The starting design is a 63-residue minibinder modelled against an archaeal DUF1844 domain-containing protein. All structures and binding outcomes here come from computation, not measurement.

Target: MSDDILQSEESIKFFSLIHMLQRSALVGLGLMPDHEGEFTPHLEEAKAAIDLIGMLQKRTEGNLEDVEQTLLQGILTELRMQFVQAPKEVERKQAEEQAAEELKQTFEDPQSASVETLIDDDEGSDSEE

Starting design: SESSYEEFFREDFIFFYKFFLRILSRKVKNTKNPKIIEEYERILKSPPSEEGFKEMLRLLLKL

Predicted complex (target, then binder):
């Protein structure tokens, strides 16, 4: 945070901790790369980080300057909004993968009985089947 | 120390910049103050930078 905005060493240290948790939340949301460089959602981990920020907000209630309270609330609100939207994005991507897979199966197997023709006949009949 | 938001965030700076910009964008949609809207648009037109990040936070705190 800017030293112009945060006036004390305690404020700077506090928001350094908040940003570490914010990073963990964003990684868990798949919005920042993990240690392997992947953007993979782990929503339970994202929720855990967001809940820790909420715990810190509750534990510091009444002890934050107006500037600190406004910034912390803004961060927490945005993370919670992104978390609420995350299941819909995962569900949408899964539905797209299913639709693409179903289309691929239909296209790759225009003769739905072609596998049966190859393996079902113990007579080894011709490929007409 | 000499450390700043840019040094603290280092490789993560752009993701944090985008995160706070989303907060700002949402709050600006709820204001009709033309001076705030004008400041917001200037931030949008500028490339991400430490000074831009500070300007963004200052504007956010006005809302």
């Amino acid at each position: 945070m800017s030293d112009d905005i945060l006036q004390s060493e305690e404020s700077i240290k506090f928001f350094s901790l908040i940003h570490m948790l914010q990073r963990s939340a964003l990684v868990g949301l798949g919005l920042m790369p993990d240690h392997e460089g992947e953007f993979t959602p782990h929503l339970e981990e994202a929720k855990a980080a967001i809940d820790l920020i909420g715990m810190l907000q509750k534990r510091t209630e009444g002890n934050l300057e107006d500037v600190e309270q406004t910034l912390l609330q803004g961060i927490l609100t945005e993370l919670r909004m992104q978390f609420v939207q995350a299941p819909k994005e995962v569900e949408r991507k899964q539905a797209e993968e299913q639709a693409a897979e179903e289309l691929k199966q239909t296209f790759e197997d225009p003769q739905s009985a072609s596998v049966e023709t190859l393996i079902d006949d113990d007579e080894g009949s011709d490929s007409e089947e | 120390s000499e450390s700043s938001y840019e040094e603290f965030f280092r490789e993560d700076f752009i993701f944090f910049y985008k995160f706070f910009l989303r907060i700002l964008s949402r709050k600006v949609k709820n204001t009709k103050n033309p001076k705030i809207i004008e400041e917001y648009e200037r931030i949008l037109k500028s490339p991400p930078s430490e000074e831009g990040f500070k300007e963004m936070l200052r504007l956010l705190l006005k809302l």

The binder's helix 2 lays F15, F16, F19 and F20 across the target, while its R22 and R26 form salt bridges with target E78. From helix 1, F8 and F9 meet target H19, and helix 4 rests against the target's N-terminal segment. This design is the current lead until a mutant outranks it. All changes are to the binder.

## Mutant 1

Problem: What does F16E+R58K, in helices 2 and 4, do?

Solution: Predicted affinity is far lower, and the model cannot place the binder reliably. F16 covers target H19, Q22, R23 and M32, a broad surface that glutamate probably cannot fill. Lysine keeps the charge R58 offers target D4, but its effect is not isolated.

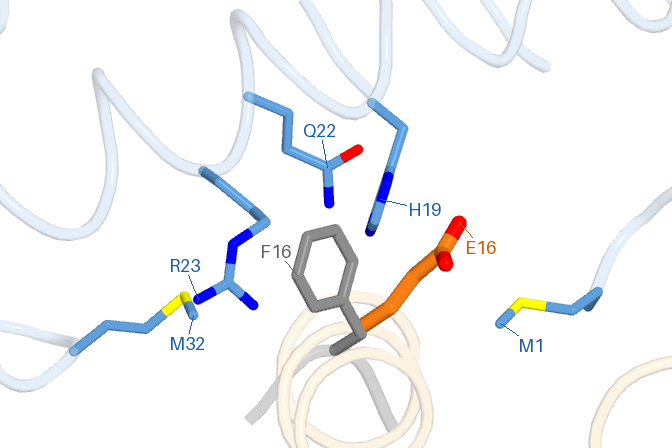
F16E near target H19, Q22, R23 and M32, with the old side chain gray, the new one orange and target residues blue. Each close-up shows one of several predicted models, with close polar atoms joined by dashes; some don't hold up in repeat predictions, and the text doesn't count them.

## Mutant 2

Problem: How does F8Y+F20Y, adding a hydroxyl to each ring, fare?

Solution: It ranks far lower, with no dependable placement. Both phenylalanines touch target H19, and F20 also meets target L71 and I75, nonpolar neighbours that may leave a hydroxyl without a partner.

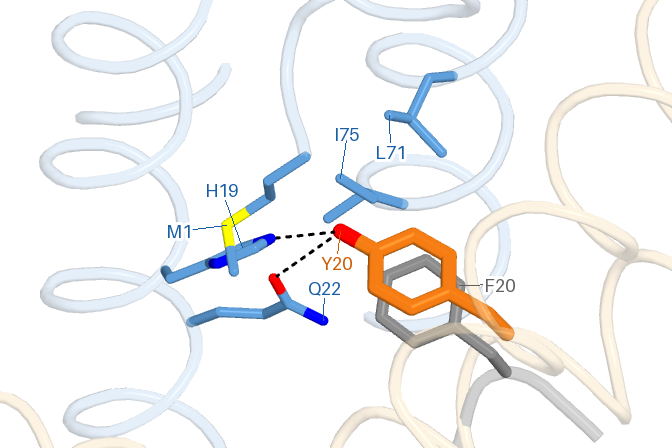
F20Y near target H19, L71 and I75.

## Mutant 3

Problem: What follows when F8M+F16S replaces two rings?

Solution: Computed binding goes down sharply, and the pose becomes uncertain. Methionine might still reach target H19, but serine seems too small to span target H19, Q22, R23 and M32 as F16 does.

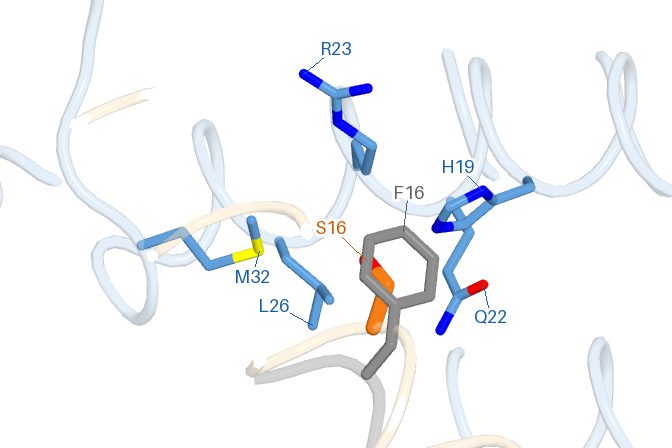
F16S near target H19, Q22, R23 and M32.

## Mutant 4

Problem: Does F9Q+L57M, in helices 1 and 4, help or hurt?

Solution: The mutant is far less likely to bind, by the model, which finds no trustworthy arrangement. Polar glutamine replaces a ring against target H19, and flexible methionine replaces the leucine against target M1 and I5. Either could be responsible.

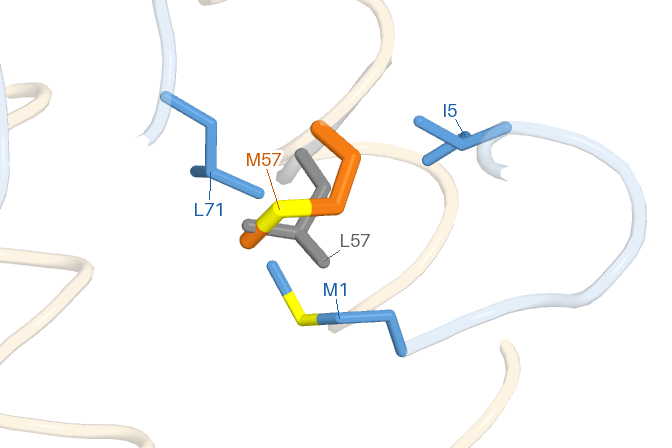
L57M near target M1, I5 and L71, with the mutant laid onto the earlier pose.

## Mutant 5

Problem: What happens when R26K+R58Y replaces two arginines?

Solution: The modelled interface deteriorates severely, leaving the binder's position in doubt. In the current lead, R26 pairs with target E78 and R58 with target D4. Lysine offers fewer hydrogen bonds and tyrosine no charge, so both pairings may suffer.

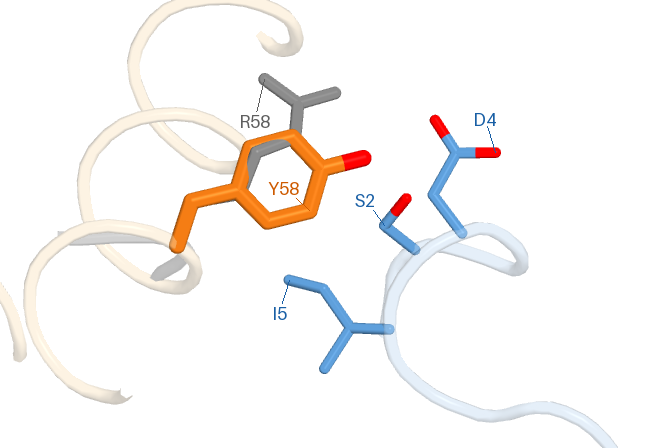
R58Y near target D4 and I5, with the mutant laid onto the earlier pose.

## Mutant 6

Problem: Where does F9L+R26D, in helices 1 and 2, rank?

Solution: It ranks far lower and has no reliable pose. Aspartate would repel target E78, which R26 attracts, and leucine lacks the flat face that F9 presents to target H19.

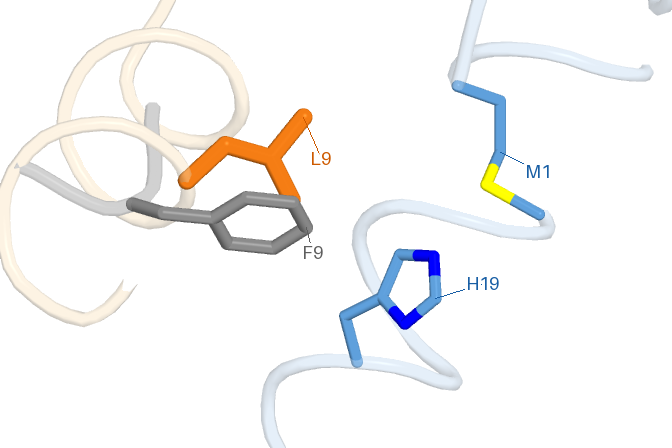
F9L near target M1 and H19, with the mutant laid onto the earlier pose.

## Mutant 7

Problem: What comes of L57I+L61F, two nonpolar swaps in helix 4?

Solution: Predicted affinity is much lower, and the docking is uncertain. Both leucines touch target I5, and L61 also meets target V67 and T70. A branch near the backbone or a bulky ring may fit this patch poorly.

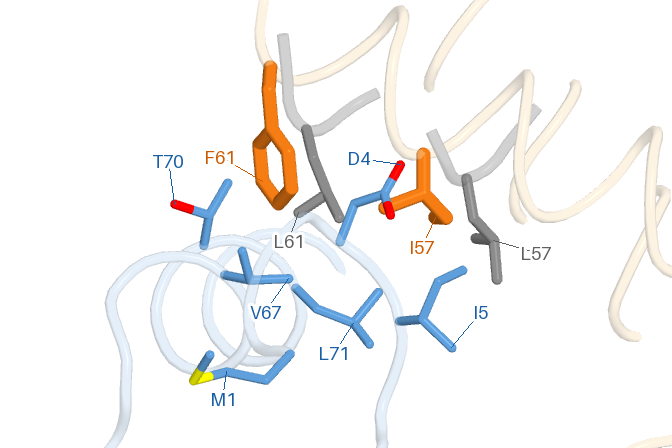
L57I+L61F near target I5, V67, T70 and L71.

## Mutant 8

Problem: How does helix 4 respond to L57Y+R58E?

Solution: Computed binding goes down steeply, and no convincing complex emerges. Glutamate reverses the charge facing target D4, while tyrosine may crowd target M1 and I5, where L57 sits.

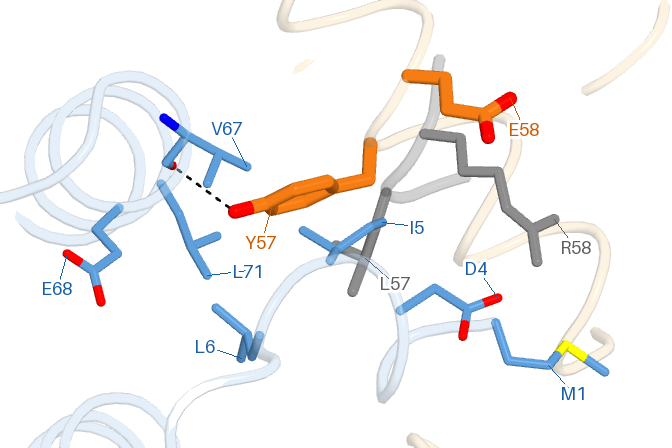
L57Y+R58E near target M1, D4 and I5.

## Mutant 9

Problem: What does E2L+F8L do at the binder's N-terminal end?

Solution: The mutant ranks higher and becomes the current lead. E2, in a loop, has no stable partner, whereas L2 reaches target I12. L8 retains target H19, adds a backbone hydrogen bond to it and touches target S16. Either change may help by seating this end more snugly. Elsewhere, binder K54 takes over from R58 in the salt bridge with target D4.

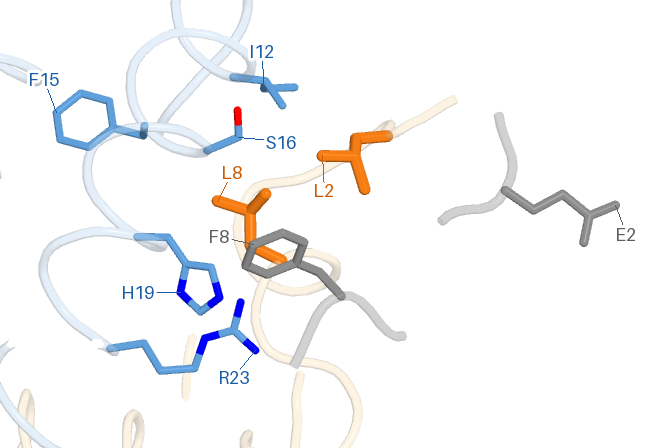
E2L+F8L near target I12, S16 and H19.

## Mutant 10

Problem: What is the effect of F15Y+L63A, in helix 2 and at the C-terminus?

Solution: The modelled interface improves, making this the current lead. Y15 meets the same target loop residues, M32, P33 and F39, and neither residue at position 63 engages the target steadily. Binder Y5 gains target I5 and binder E11 a backbone hydrogen bond to target R23, but F20 loses target L71 and the K54 salt bridge goes. These contacts do not clearly explain the gain.

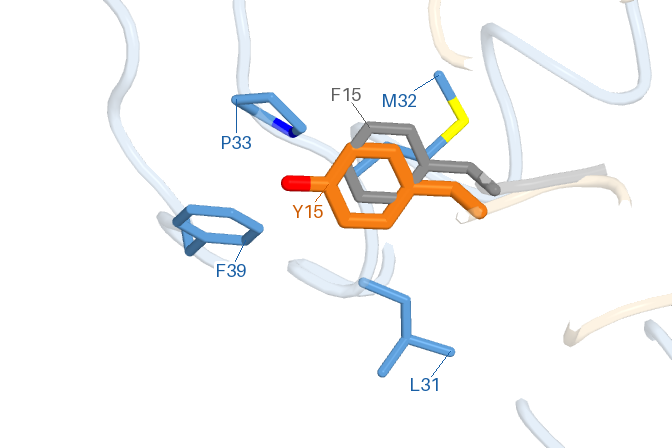
F15Y near target M32, P33 and F39.

## Mutant 11

Problem: How does Y5F+F16D, in helices 1 and 2, compare?

Solution: Predicted affinity is lower. F5 keeps target L6, F15 and L71 but loses target I5 and a backbone hydrogen bond to target D4. D16 hydrogen-bonds to target H19 and Q22 yet gives up the ring's contact with target R23, L26 and M32, probably a poor trade.

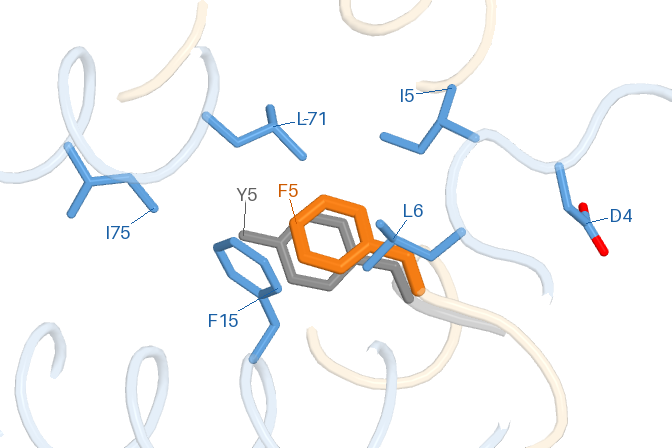
Y5F near target D4, I5, L6, F15 and L71.

## Mutant 12

Problem: What results from Y15W+L61K, in helices 2 and 4?

Solution: By the model, binding is much less likely, and the pose is unresolved. Tryptophan may be too large for the site Y15 occupies against target M32, P33 and F39. Lysine brings charge to the spot L61 fills beside nonpolar target I5 and V67.

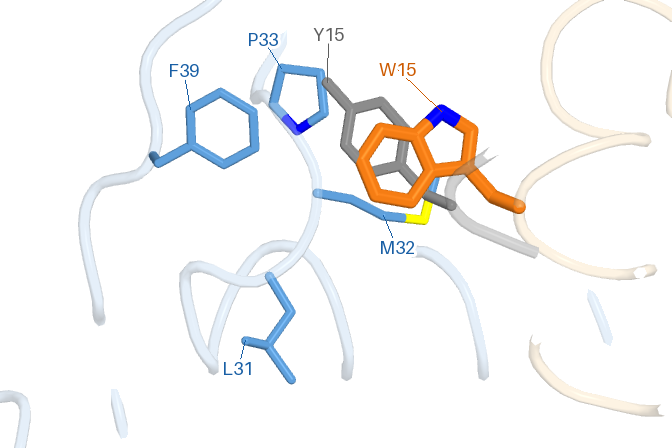
Y15W near target M32, P33 and F39.

## Mutant 13

Problem: What does F9H+L57F, placing new rings in helices 1 and 4, do?

Solution: It ranks far lower. H9 loses target H19, while F57 extends beyond target I5 to M1, S2 and L71. The binder shifts, and its Y5 leaves target I5, L6 and F15, so the extra contact may come at the cost of seating helix 1.

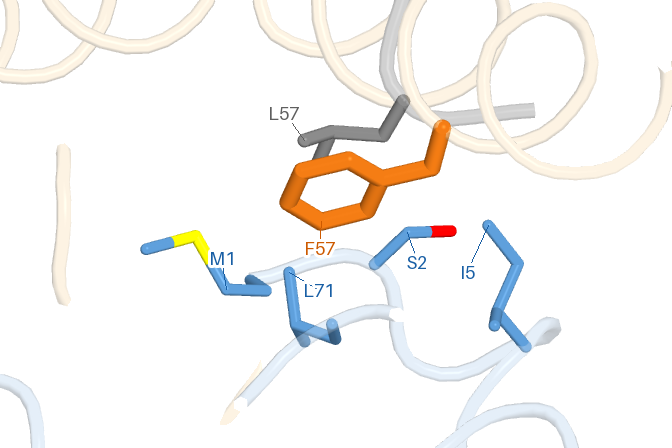
L57F near target M1, S2, I5 and L71.

## Mutant 14

Problem: How does S4A+F9M, in the opening loop and helix 1, fare?

Solution: Computed binding goes down heavily. A4 loses serine's contact with target D4, and M9 lets go of target H19. Binder L2 and Y5 also lose contacts. Four replacements for F9 have now fared badly, suggesting that its phenyl ring matters, though each came with another change.

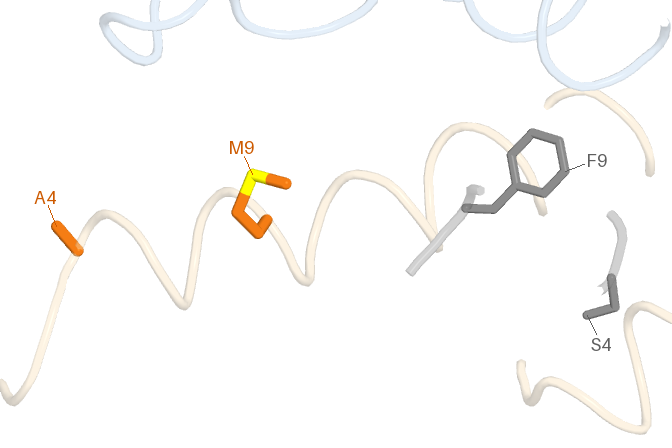
S4A+F9M, with the old binder laid onto the new pose and no target residue close enough to draw.

## Mutant 15

Problem: What happens when F19Q+I23Q makes helix 2 more polar?

Solution: The modelled interface deteriorates drastically, with no settled placement. F19 nestles among target Q22, L26, I75, E78, L79 and Q82, and I23 lies against target G74 and E78. Glutamines probably cannot replace this hydrophobic core.

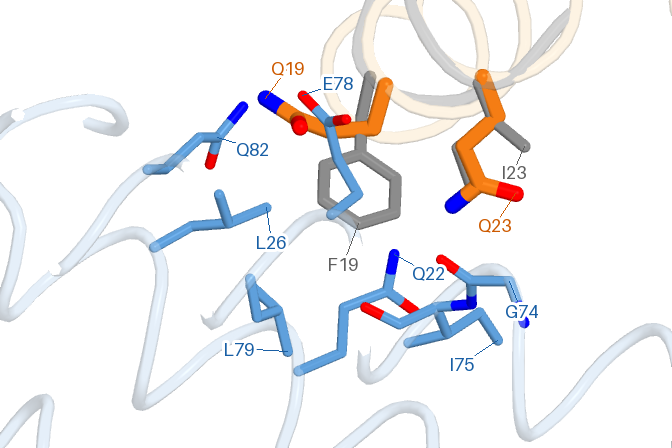
F19Q+I23Q near target L26, G74, I75, E78 and L79, with the mutant laid onto the earlier pose.

## Mutant 16

Problem: Where does R26L+L57M, in helices 2 and 4, land?

Solution: It ranks lower. M57 still touches target I5 and L26 still touches target M81, but the salt bridge to target E78 disappears. That is a plausible cause, although binder L8 also loses target H19 as Y5 gains it.

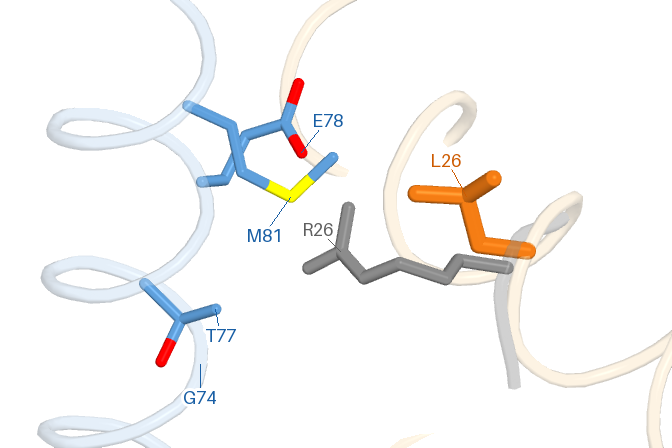
R26L near target E78 and M81.

## Mutant 17

Problem: What follows from F16Y+L61V, in helices 2 and 4?

Solution: Predicted affinity is higher, and this becomes the current lead. Y16 keeps the ring against target H19, Q22, L26 and M32 and now hydrogen-bonds to target R23. The smaller V61 holds target I5 and V67 but loses T70. The hydrogen bond is an appealing explanation, but the two changes are not separated.

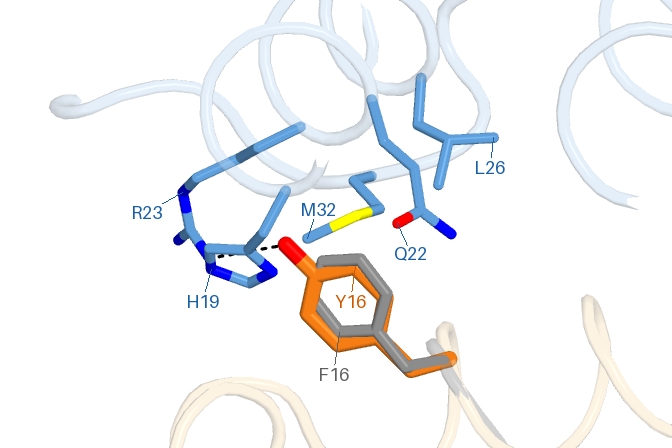
F16Y near target H19, Q22, R23, L26 and M32.

## Mutant 18

Problem: What does S4E+R22W, in the opening loop and helix 2, do?

Solution: The mutant is far less likely to bind, by the model. W22 touches target L31, E78 and Q82 but cannot keep arginine's salt bridge to E78, and the added surface apparently does not compensate. S4 only grazes target D4 and I12, and E4 finds no stable partner.

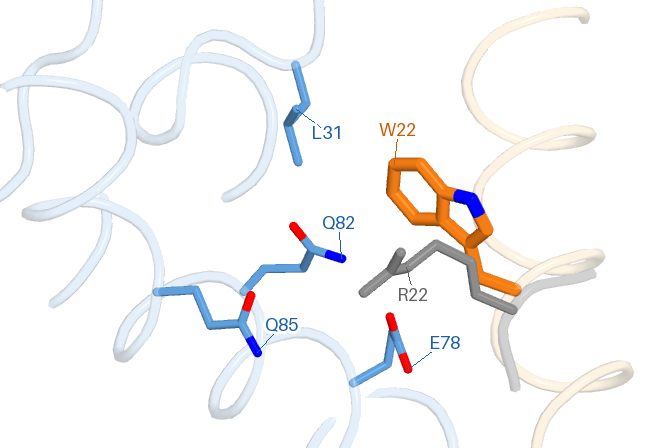
R22W near target L31, E78 and Q82.

## What this target wants

The best design is mutant 17, which carries E2L+F8L+F15Y+F16Y+L61V+L63A. It ranks far higher than the start, and its interface is predicted with confidence.

Final design: SLSSYEELFREDFIYYYKFFLRILSRKVKNTKNPKIIEEYERILKSPPSEEGFKEMLRLLVKA

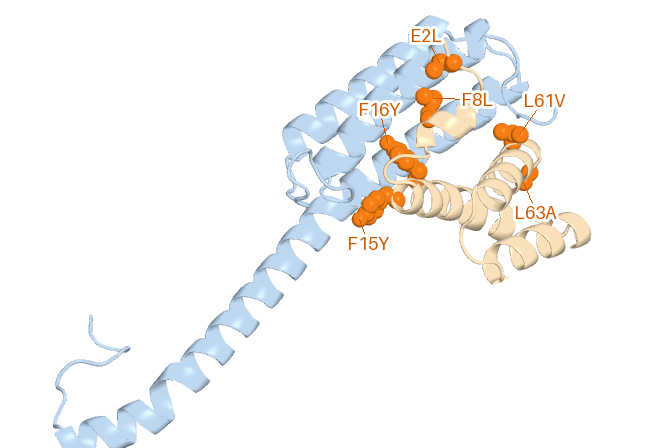
The final complex, with the target pale blue, the binder pale orange and side chains that differ from the start as orange spheres.

Because changes come in pairs, preferences at single positions are inferences. The predictions favor a largely aromatic face on the binder's helix 2: Y15 against the target's M32 loop, Y16 covering target H19 and hydrogen-bonding to R23, and nonpolar F19, F20 and I23 along the target's G74 to L79 stretch. Arginines at binder positions 22 and 26 complement target E78.

Toward the binder's N-terminus, they favor L2 by target I12, Y5 against target I5 and L6, and L8 and F9 at target H19. Helix 4 does best with modest aliphatic side chains, L57 and V61, beside target I5, and with R58 retained.

The predictions disfavor small or acidic residues at binder position 16, polar replacements in the core, swapping out F9, removing positive charge near target E78, and placing rings at 57 or 61.